# Mutations in a nanobody designed against a Bordetella hinzii protein

The target is the Arm DNA-binding domain-containing protein of Bordetella hinzii.

Target sequence: MPIQVVPLTDARCRRAAFKLGGKNKLPDGGGLYLELKPNGSKTWRMRYVRPSTGKESTLTFGNYPAVSLAAAREKRAEAERKIAAGQDPDLKAAAPPPPPPPATTACRRTPSR

Starting nanobody (the binder, numbered sequentially rather than by an antibody scheme): EVQLVESGGGLVQPGGSLRLSCAASGSISSVKFQAWYRQAPGKGRELVAGITRGGTTRYADSVKGRFTISRDNAKNTLYLQMNSLRPEDTAVYYCAFLGYSPRLGYLAFYWGQGTLVTVSS

Modelled complex:
Amino acid sequence: MPIQVVPLTDARCRRAAFKLGGKNKLPDGGGLYLELKPNGSKTWRMRYVRPSTGKESTLTFGNYPAVSLAAAREKRAEAERKIAAGQDPDLKAAAPPPPPPPATTACRRTPSR
Amino acid sequence: EVQLVESGGGLVQPGGSLRLSCAASGSISSVKFQAWYRQAPGKGRELVAGITRGGTTRYADSVKGRFTISRDNAKNTLYLQMNSLRPEDTAVYYCAFLGYSPRLGYLAFYWGQGTLVTVSS
Repeated sequence: MPIQVVPLTDARCRRAAFKLGGKNKLPDGGGLYLELKPNGSKTWRMRYVRPSTGKESTLTFGNYPAVSLAAAREKRAEAERKIAAGQDPDLKAAAPPPPPPPATTACRRTPSR
Repeated sequence: EVQLVESGGGLVQPGGSLRLSCAASGSISSVKFQAWYRQAPGKGRELVAGITRGGTTRYADSVKGRFTISRDNAKNTLYLQMNSLRPEDTAVYYCAFLGYSPRLGYLAFYWGQGTLVTVSS
């Protein structure tokens, strides 16, 4: 039987390389994928719908291998929990009432505070 | 596949009220978040009100105290009661349900067609 979607393995993340005209977004599931860039970098991204606007957007979690496959999956799961609660996953701590616990914000175009 | 049909939009004078309805067809058992969005001419789409599967509500600051989101799970229907309407509430209002999309493989919105609300003298 053909396999429709196979989650990534660490070996595949390590061996994957950018191919001109080829497949350069390697999906892992849940909107998470590894983006292969011409300069050789590999970046974890997640497709999602931003609850504040209802529009499709993309989170950036950082580069493989500094962000491992397991860590990227953890970040995807955290982002999904926020999205399911109607919260933008990159929302800063200055939201109207402060969140009770300190939150780890997912990586985006303006990472780290 | 979930399909959403809005109703209840129209023309109303400032200070008036409208009640929007959104009837859902299909299975909504995997829906995580149900919401009303609006888009005024020349503006981006914004969240007006939302309700989680667990019942937690949230509202845009501009509508707090005037709008109430509610739902009737037996009828698969989402409501927005809009009171004390103002001209700046003029927009197309969209019903949206956030759930798992088997086709896309991630959480995505199912959208209604939109219903126009015009608040004008």

All structures and effects on binding described here are computed predictions, not laboratory measurements.

## Trial 1: p.Leu107Phe

Binder Leu107, in CDR3, grazes target Val49, Glu80 and Ile83. With p.Leu107Phe, the predicted hold of the binder on the target loosens. The variant cannot be placed reliably, so its contacts are unknown. A rigid ring may be too bulky here. The starting design remains the parent sequence.

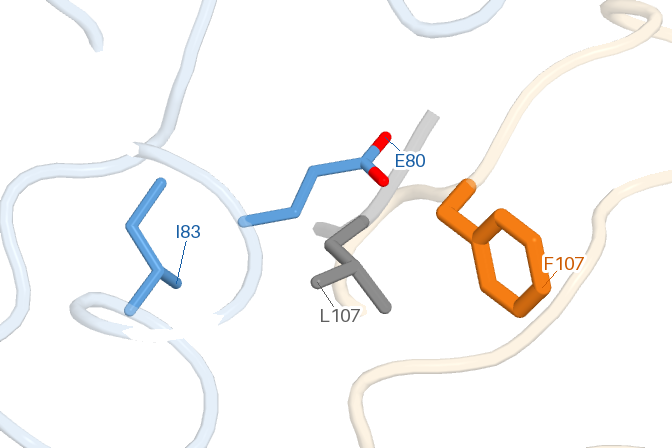
Binder p.Leu107Phe beside target Glu80 and Ile83, with the old side chain gray, the new one orange and target residues blue. Here and below, any dashes link polar atoms that lie close in one sampled model; some don't hold up in repeat predictions, and the text doesn't count them.

## Trial 2: p.Phe33Tyr and p.Gly105Tyr

Binder Phe33 (CDR1) rests on target Gly86, and binder Gly105 (CDR3) shares a backbone hydrogen bond with target Gly30. If both become tyrosine, the target is expected to find the binder a looser partner, and the parent sequence stands. No dependable binding arrangement emerges. A side chain at 105 could obstruct the backbone pairing, although this trial cannot separate the mutations.

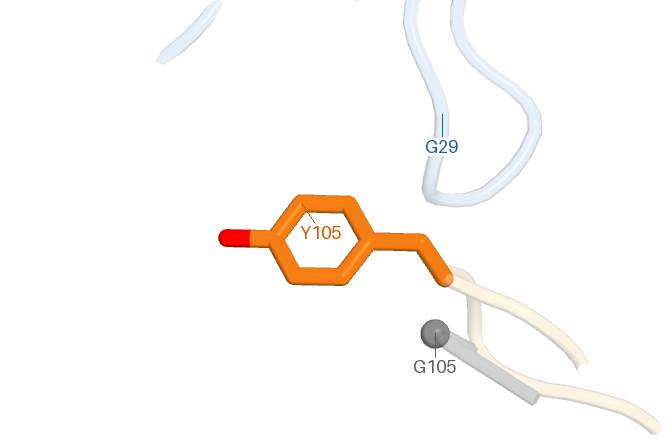
Binder p.Gly105Tyr beside target Gly29.

## Trial 3: p.Thr56Glu and p.Gly99Met

Neither binder Thr56 (CDR2) nor Gly99 (CDR3) touches the target consistently. Together, p.Thr56Glu and p.Gly99Met increase the predicted affinity, and both enter the parent sequence. The new residues also lack persistent contacts, so contacts do not explain the gain. Replacing a flexible glycine might steady CDR3, but either mutation could be responsible.

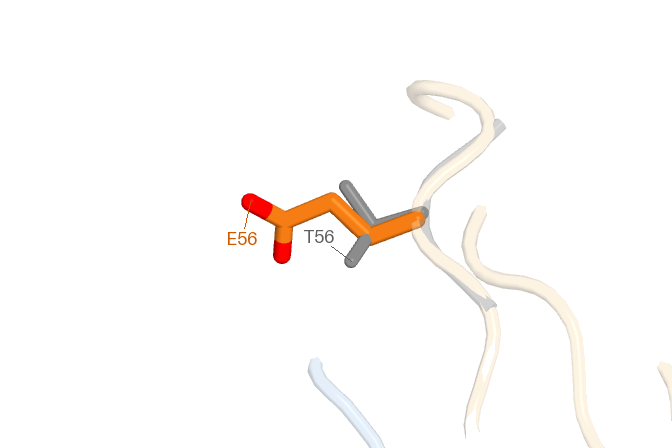
Binder p.Thr56Glu, with no target residue near enough to draw.

## Trial 4: p.Arg103Lys

Binder Arg103, in CDR3, brushes target Pro2. The computed effect of p.Arg103Lys on binding, judged against the parent sequence, is about neutral, and arginine stays. The lysine makes similarly faint contact with target Ile3. Exchanging long, positive side chains probably matters little at so marginal a contact.

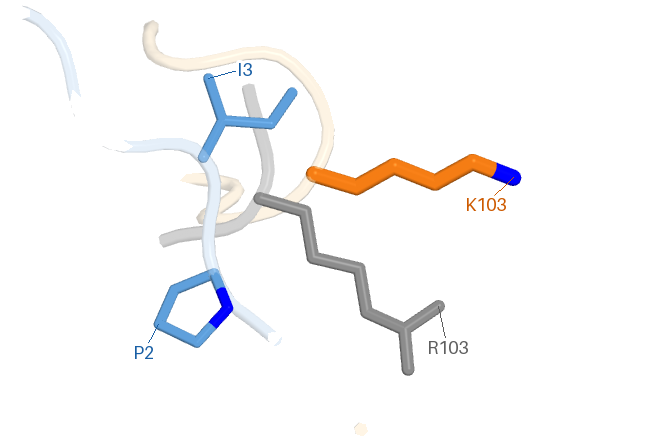
Binder p.Arg103Lys near target Pro2 and Ile3.

## Trial 5: p.Leu98Asp and p.Tyr106Trp

In the binder's CDR3, Leu98 lies against target Ile83, and Tyr106 against target Gly30, Gly31 and Arg47. With p.Leu98Asp and p.Tyr106Trp, the modelled hold loosens greatly, and neither is kept. The variant's position on the target is uncertain. Burying a carboxylate against isoleucine would be costly, and tryptophan may crowd its neighbours; either could account for the loss.

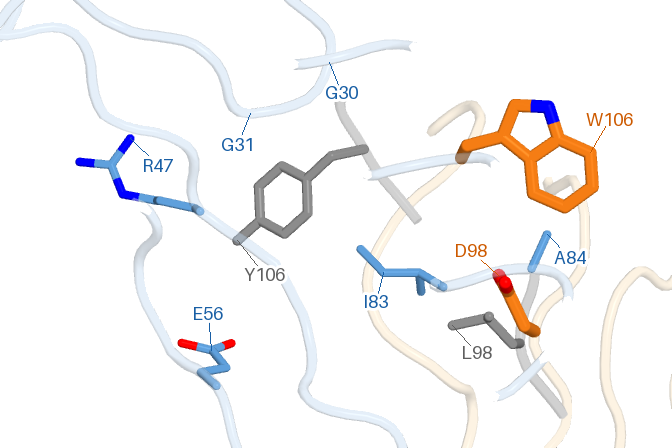
Binder p.Leu98Asp and p.Tyr106Trp, overlaid on the parent pose, with target Gly30, Gly31, Arg47, Glu56, Ile83 and Ala84.

## Trial 6: p.Phe109Gln

Binder Phe109, in CDR3, covers target Val49 and Gly54. If p.Phe109Gln is introduced, the target is predicted to find the binder a far looser partner, so the parent sequence is retained. The prediction yields no trustworthy complex. A polar amide is probably a poor match for this largely nonpolar patch.

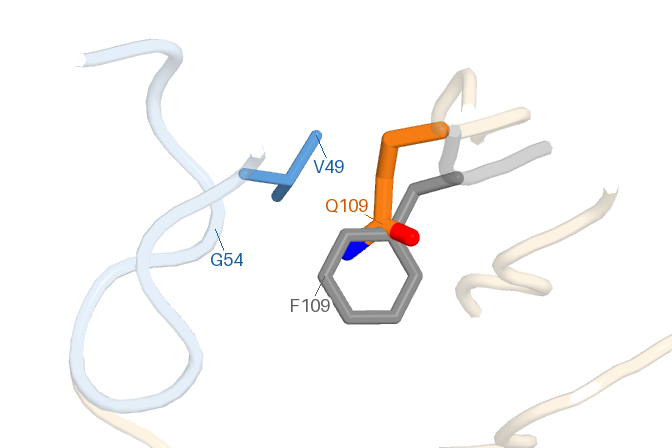
Binder p.Phe109Gln beside target Val49 and Gly54.

## Trial 7: p.Tyr106Gly and p.Leu107Met

Binder Tyr106 sits against target Gly30, Gly31 and Arg47, while binder Leu107 skims target Val49, Glu80 and Ile83. The combination of p.Tyr106Gly and p.Leu107Met sharply decreases the computed affinity and is discarded. New contacts cannot be assigned with confidence. Glycine removes the side chain at 106 and adds flexibility, a plausible cause, though methionine may contribute.

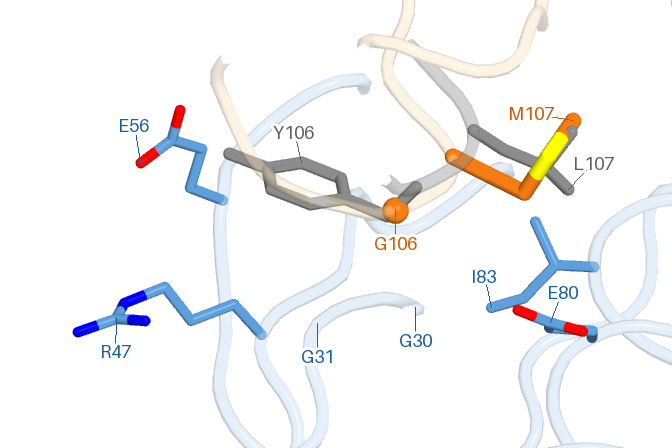
Binder p.Tyr106Gly and p.Leu107Met with target Gly30, Gly31, Arg47, Glu56, Glu80 and Ile83.

## Trial 8: p.Lys32Ala and p.Phe109Ser

Binder Lys32 (CDR1) leans on target Ala84, and binder Phe109 on target Val49 and Gly54. The predicted effect of p.Lys32Ala with p.Phe109Ser is a reduction in binding, leaving the parent sequence in place. The variant has no well-defined placement. Both mutations shorten a contacting side chain, so lost packing at either site is a reasonable explanation.

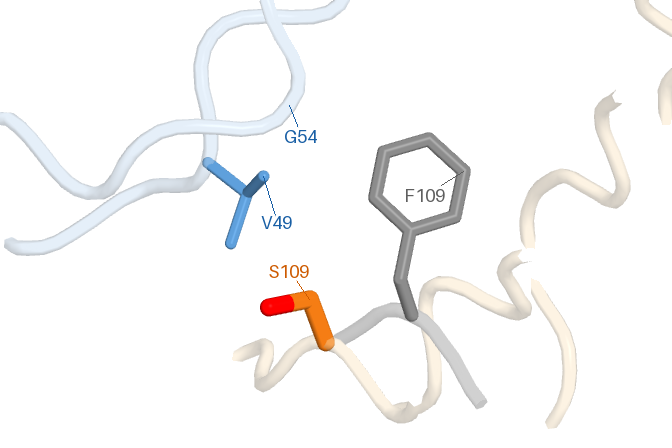
Binder p.Phe109Ser beside target Val49 and Gly54.

## Trial 9: p.Phe109Leu

Binder Phe109, which contacts target Val49 and Gly54, becomes leucine. With this mutation, the predicted hold on the target tightens greatly, and Leu109 joins the parent sequence. Leucine meets the same target residues, so the contacts alone do not explain the gain. It may fit the patch more comfortably than a ring while keeping the hydrophobic character that glutamine and serine lack.

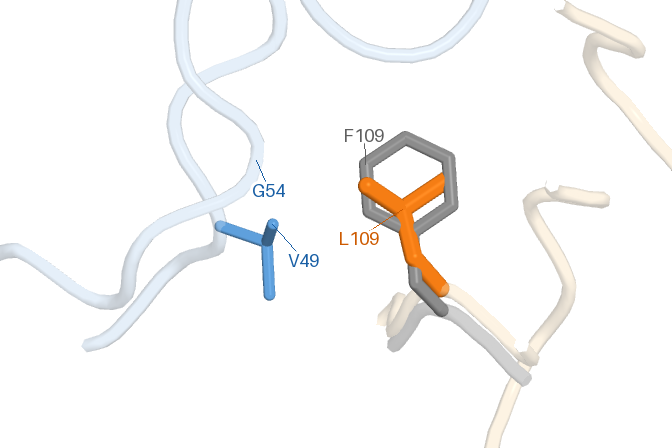
Binder p.Phe109Leu beside target Val49 and Gly54.

## Trial 10: p.Tyr106Ser and p.Leu107Ile

Binder Tyr106 now lies against target Gly30, Gly31, Arg47 and Tyr48 and hydrogen-bonds to target Glu56. Binder Leu107 still grazes target Val49, Glu80 and Ile83. If p.Tyr106Ser and p.Leu107Ile are introduced, the binder is expected to be a much looser partner, and neither is adopted. Its docking is unresolved. Serine is probably too short to replace tyrosine's contacts, and isoleucine's branching near the backbone could also disturb the loop.

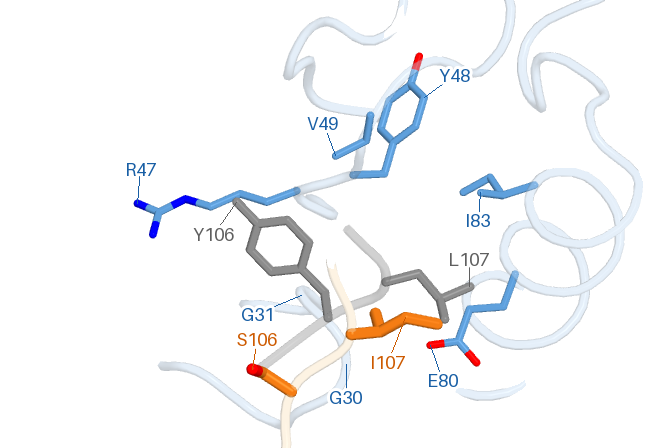
Binder p.Tyr106Ser and p.Leu107Ile, overlaid on the parent pose, with target residues including Gly30, Arg47, Tyr48 and Ile83.

## Trial 11: p.Pro102Leu

Binder Pro102, in CDR3, rests against target Pro2. The p.Pro102Leu mutation scarcely alters the predicted affinity and is not carried forward. Leucine only brushes target Pro2 and Ile3, and binder Tyr106 loses its contact with target Tyr48. Neither that contact nor the proline ring appears essential.

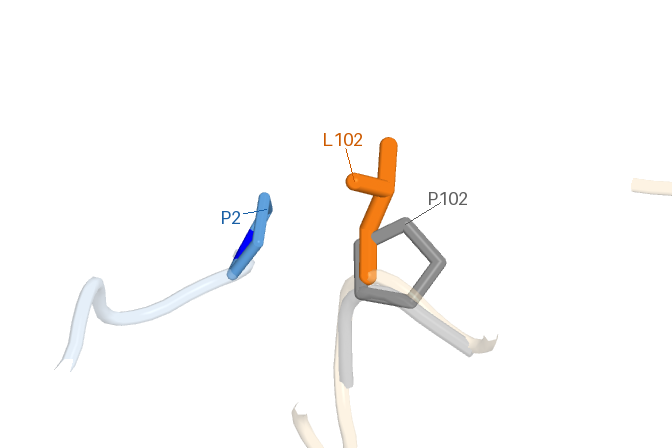
Binder p.Pro102Leu beside target Pro2.

## Trial 12: p.Arg58Gly

Binder Arg58, in CDR2, lies along target Gly86 and Gln87. Judged against the parent sequence, the modelled effect of p.Arg58Gly is a reduction in binding, so arginine stays. Glycine makes no lasting contact and the binder shifts: its Pro102 gains a backbone hydrogen bond with target Ile3, while its Tyr106 leaves target Tyr48. A long side chain at 58 probably helps to seat the binder.

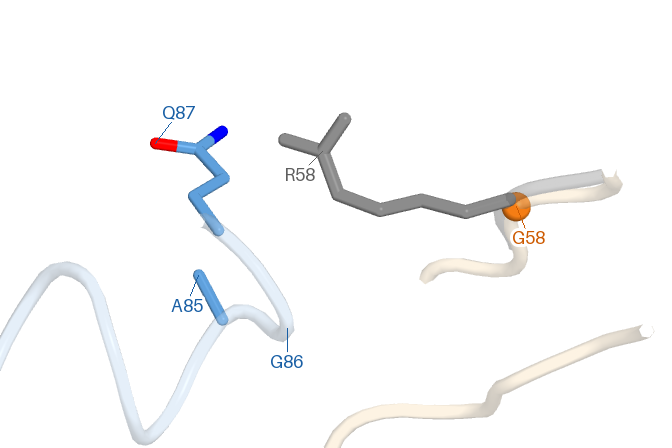
Binder p.Arg58Gly near target Ala85, Gly86 and Gln87.

## Trial 13: p.Gly105Tyr

The backbone of binder Gly105 hydrogen-bonds to those of target Gly30 and Gly31. With p.Gly105Tyr alone, the computed hold loosens markedly, and glycine is retained. No reliable complex is obtained. This isolates a mutation from trial 2 and suggests that the close approach of the backbones depends on glycine's small size or conformational freedom.

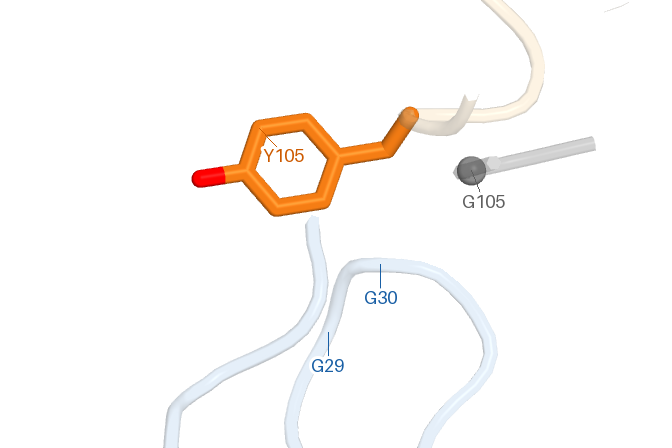
Binder p.Gly105Tyr, overlaid on the parent pose, with target Gly29 and Gly30.

## Trial 14: p.Tyr106Asp and p.Leu107Trp

Binder Tyr106 contacts target Gly30, Gly31, Arg47, Tyr48 and Glu56, while binder Leu107 lightly touches target Val49, Glu80 and Ile83. If p.Tyr106Asp and p.Leu107Trp are built in, the target is predicted to find the binder a far looser partner, and the pair is dropped. The binding geometry is uncertain. Aspartate may lose packing and be repelled by target Glu56, and tryptophan may be too large, as phenylalanine seems to be at 107.

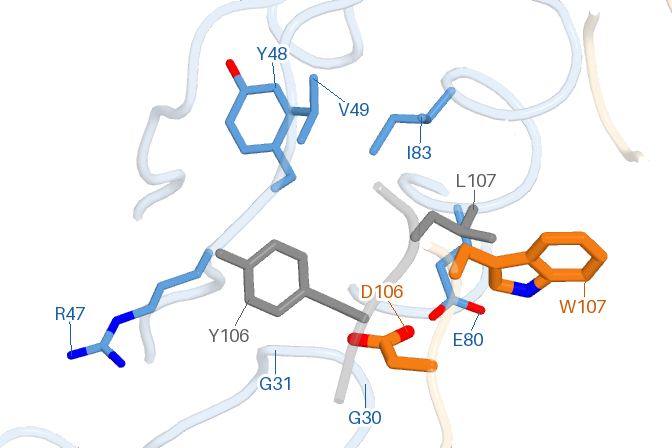
Binder p.Tyr106Asp and p.Leu107Trp, overlaid on the parent pose, with target residues including Arg47, Val49, Glu80 and Ile83.

## Trial 15: p.Leu107Gln and p.Leu109Val

Binder Leu107 skims target Val49, Glu80 and Ile83, and binder Leu109 presses on target Val49 and Gly54. Together, p.Leu107Gln and p.Leu109Val greatly decrease the expected affinity, so both leucines stay. The variant cannot be positioned with any certainty. Glutamine adds polarity near hydrophobic residues and valine may fall short of its patch, but their contributions are not separated.

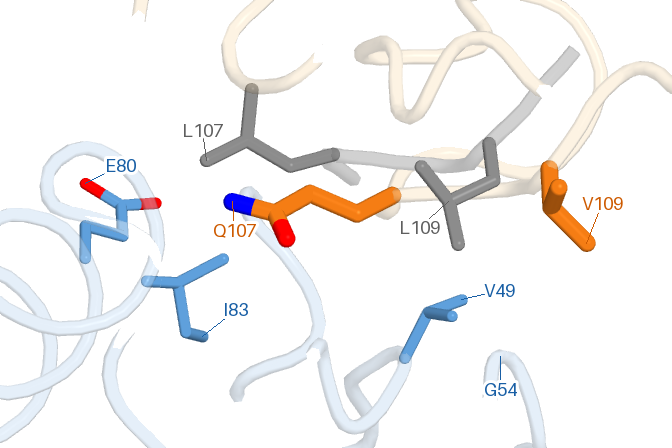
Binder p.Leu107Gln and p.Leu109Val with target Val49, Gly54, Glu80 and Ile83.

## Trial 16: p.Ile28Thr and p.Tyr106Arg

Binder Ile28 (CDR1) has no consistent target contact, whereas binder Tyr106 meets target Gly30, Gly31, Arg47 and Tyr48 and hydrogen-bonds to target Glu56. The predicted effect of p.Ile28Thr with p.Tyr106Arg is an improvement in binding, and both enter the parent sequence.

Binder Arg106 keeps the packing against target Gly30, Gly31 and Arg47 and forms a salt bridge with target Glu56. Binder Pro102 gains a backbone hydrogen bond with target Ile3, while binder Thr28 makes no lasting contact. The salt bridge may outweigh repulsion from the nearby positive charge of target Arg47, although neither mutation is tested alone.

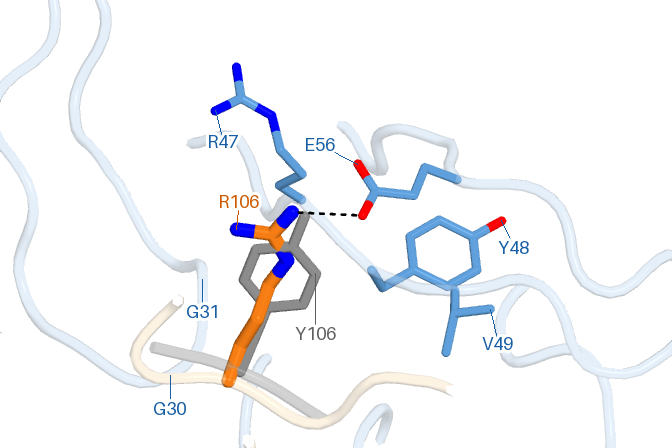
Binder p.Tyr106Arg with target Gly30, Gly31, Arg47, Tyr48, Val49 and Glu56.

## Trial 17: p.Arg53Ser and p.Arg58Lys

In the binder's CDR2, Arg53 has no stable contact, and Arg58 rests on target Gly86 and Gln87. With p.Arg53Ser and p.Arg58Lys, the modelled hold is essentially unchanged, and the parent sequence stands. Binder Ser53 likewise makes no stable contact, while binder Lys58 touches target Gly86 and hydrogen-bonds to its backbone. The bond between binder Pro102 and target Ile3 disappears. Unlike glycine, lysine seems long enough to stand in for arginine.

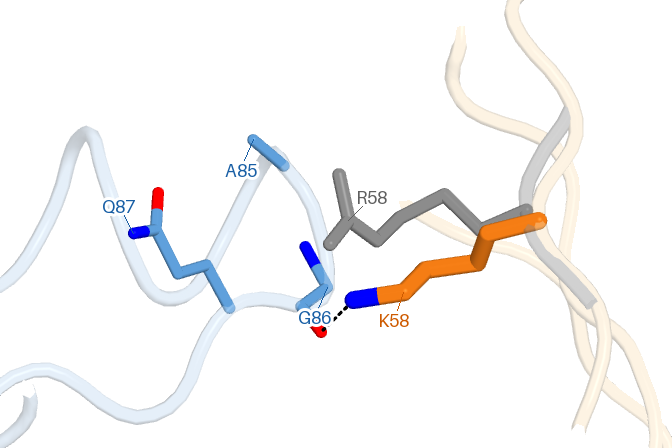
Binder p.Arg58Lys near target Ala85, Gly86 and Gln87.

## Trial 18: p.Leu98Phe

Binder Leu98 sits against target Ile83. If p.Leu98Phe is introduced, the binder is expected to be a much looser partner, and leucine is kept. The ring reaches target Val49 and Pro51 as well as Ile83, and the binder moves. Its Leu107 settles against target Ile83, but its Arg58 leaves target Gly86 and its Pro102 loses the bond to target Ile3. The added bulk apparently gains local contacts at the expense of the overall fit.

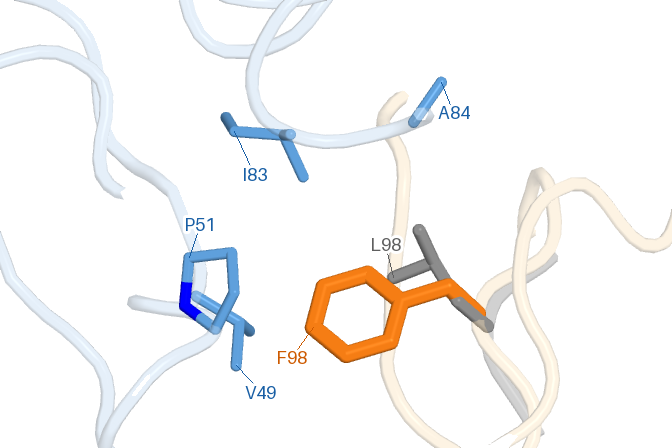
Binder p.Leu98Phe with target Val49, Pro51, Ile83 and Ala84.

## Final design and target preferences

The best design is that of trial 16, carrying p.Ile28Thr, p.Thr56Glu, p.Gly99Met, p.Tyr106Arg and p.Phe109Leu. Its predicted binding is far better than that of the starting design, and its interface is modelled with confidence.

Final sequence: EVQLVESGGGLVQPGGSLRLSCAASGSTSSVKFQAWYRQAPGKGRELVAGITRGGETRYADSVKGRFTISRDNAKNTLYLQMNSLRPEDTAVYYCAFLMYSPRLGRLALYWGQGTLVTVSS

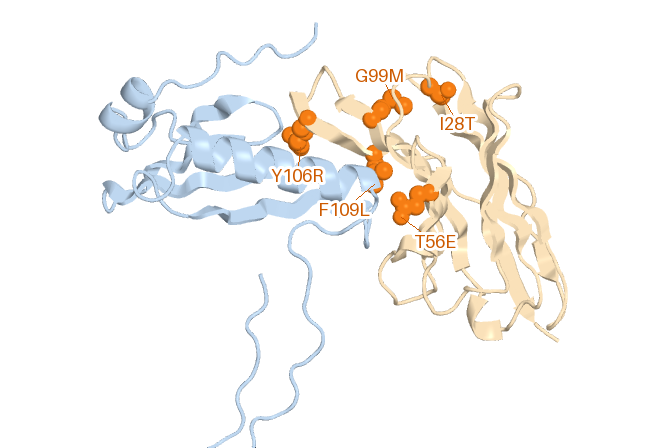
The final complex, with the target pale blue, the binder pale orange and side chains that differ from the start as orange spheres.

The predictions favor medium-sized aliphatic side chains in CDR3: binder Leu109 on target Val49 and Gly54, binder Leu98 on target Ile83, and binder Leu107 beside target Glu80. Leucine outperforms phenylalanine at each position. They also favor binder Gly105 for backbone pairing with target Gly30, and a long side chain at 106 that can donate a hydrogen bond to target Glu56. Arginine appears suitable there, although its gain is shared with p.Ile28Thr. Binder Glu56 and Met99 help as a pair, for reasons the contacts do not reveal.

Binder position 58 appears to need the reach of arginine or lysine toward target Gly86. Nearby, binder Lys32, Phe33 and Thr52 cover target Ala84 to Gly86, while the binder's framework residues Tyr37, Leu47 and Trp111 engage target Pro51 to Gly54; none of these is tested individually. Binder positions 102 and 103 tolerate the substitutions tried.

The predictions disfavor aromatic bulk at binder positions 98, 105 and 107, a polar residue at 109, and loss of the side chain at 58. On the weaker evidence of paired mutations, they also disfavor aspartate at 98 and short residues at 106 or 109.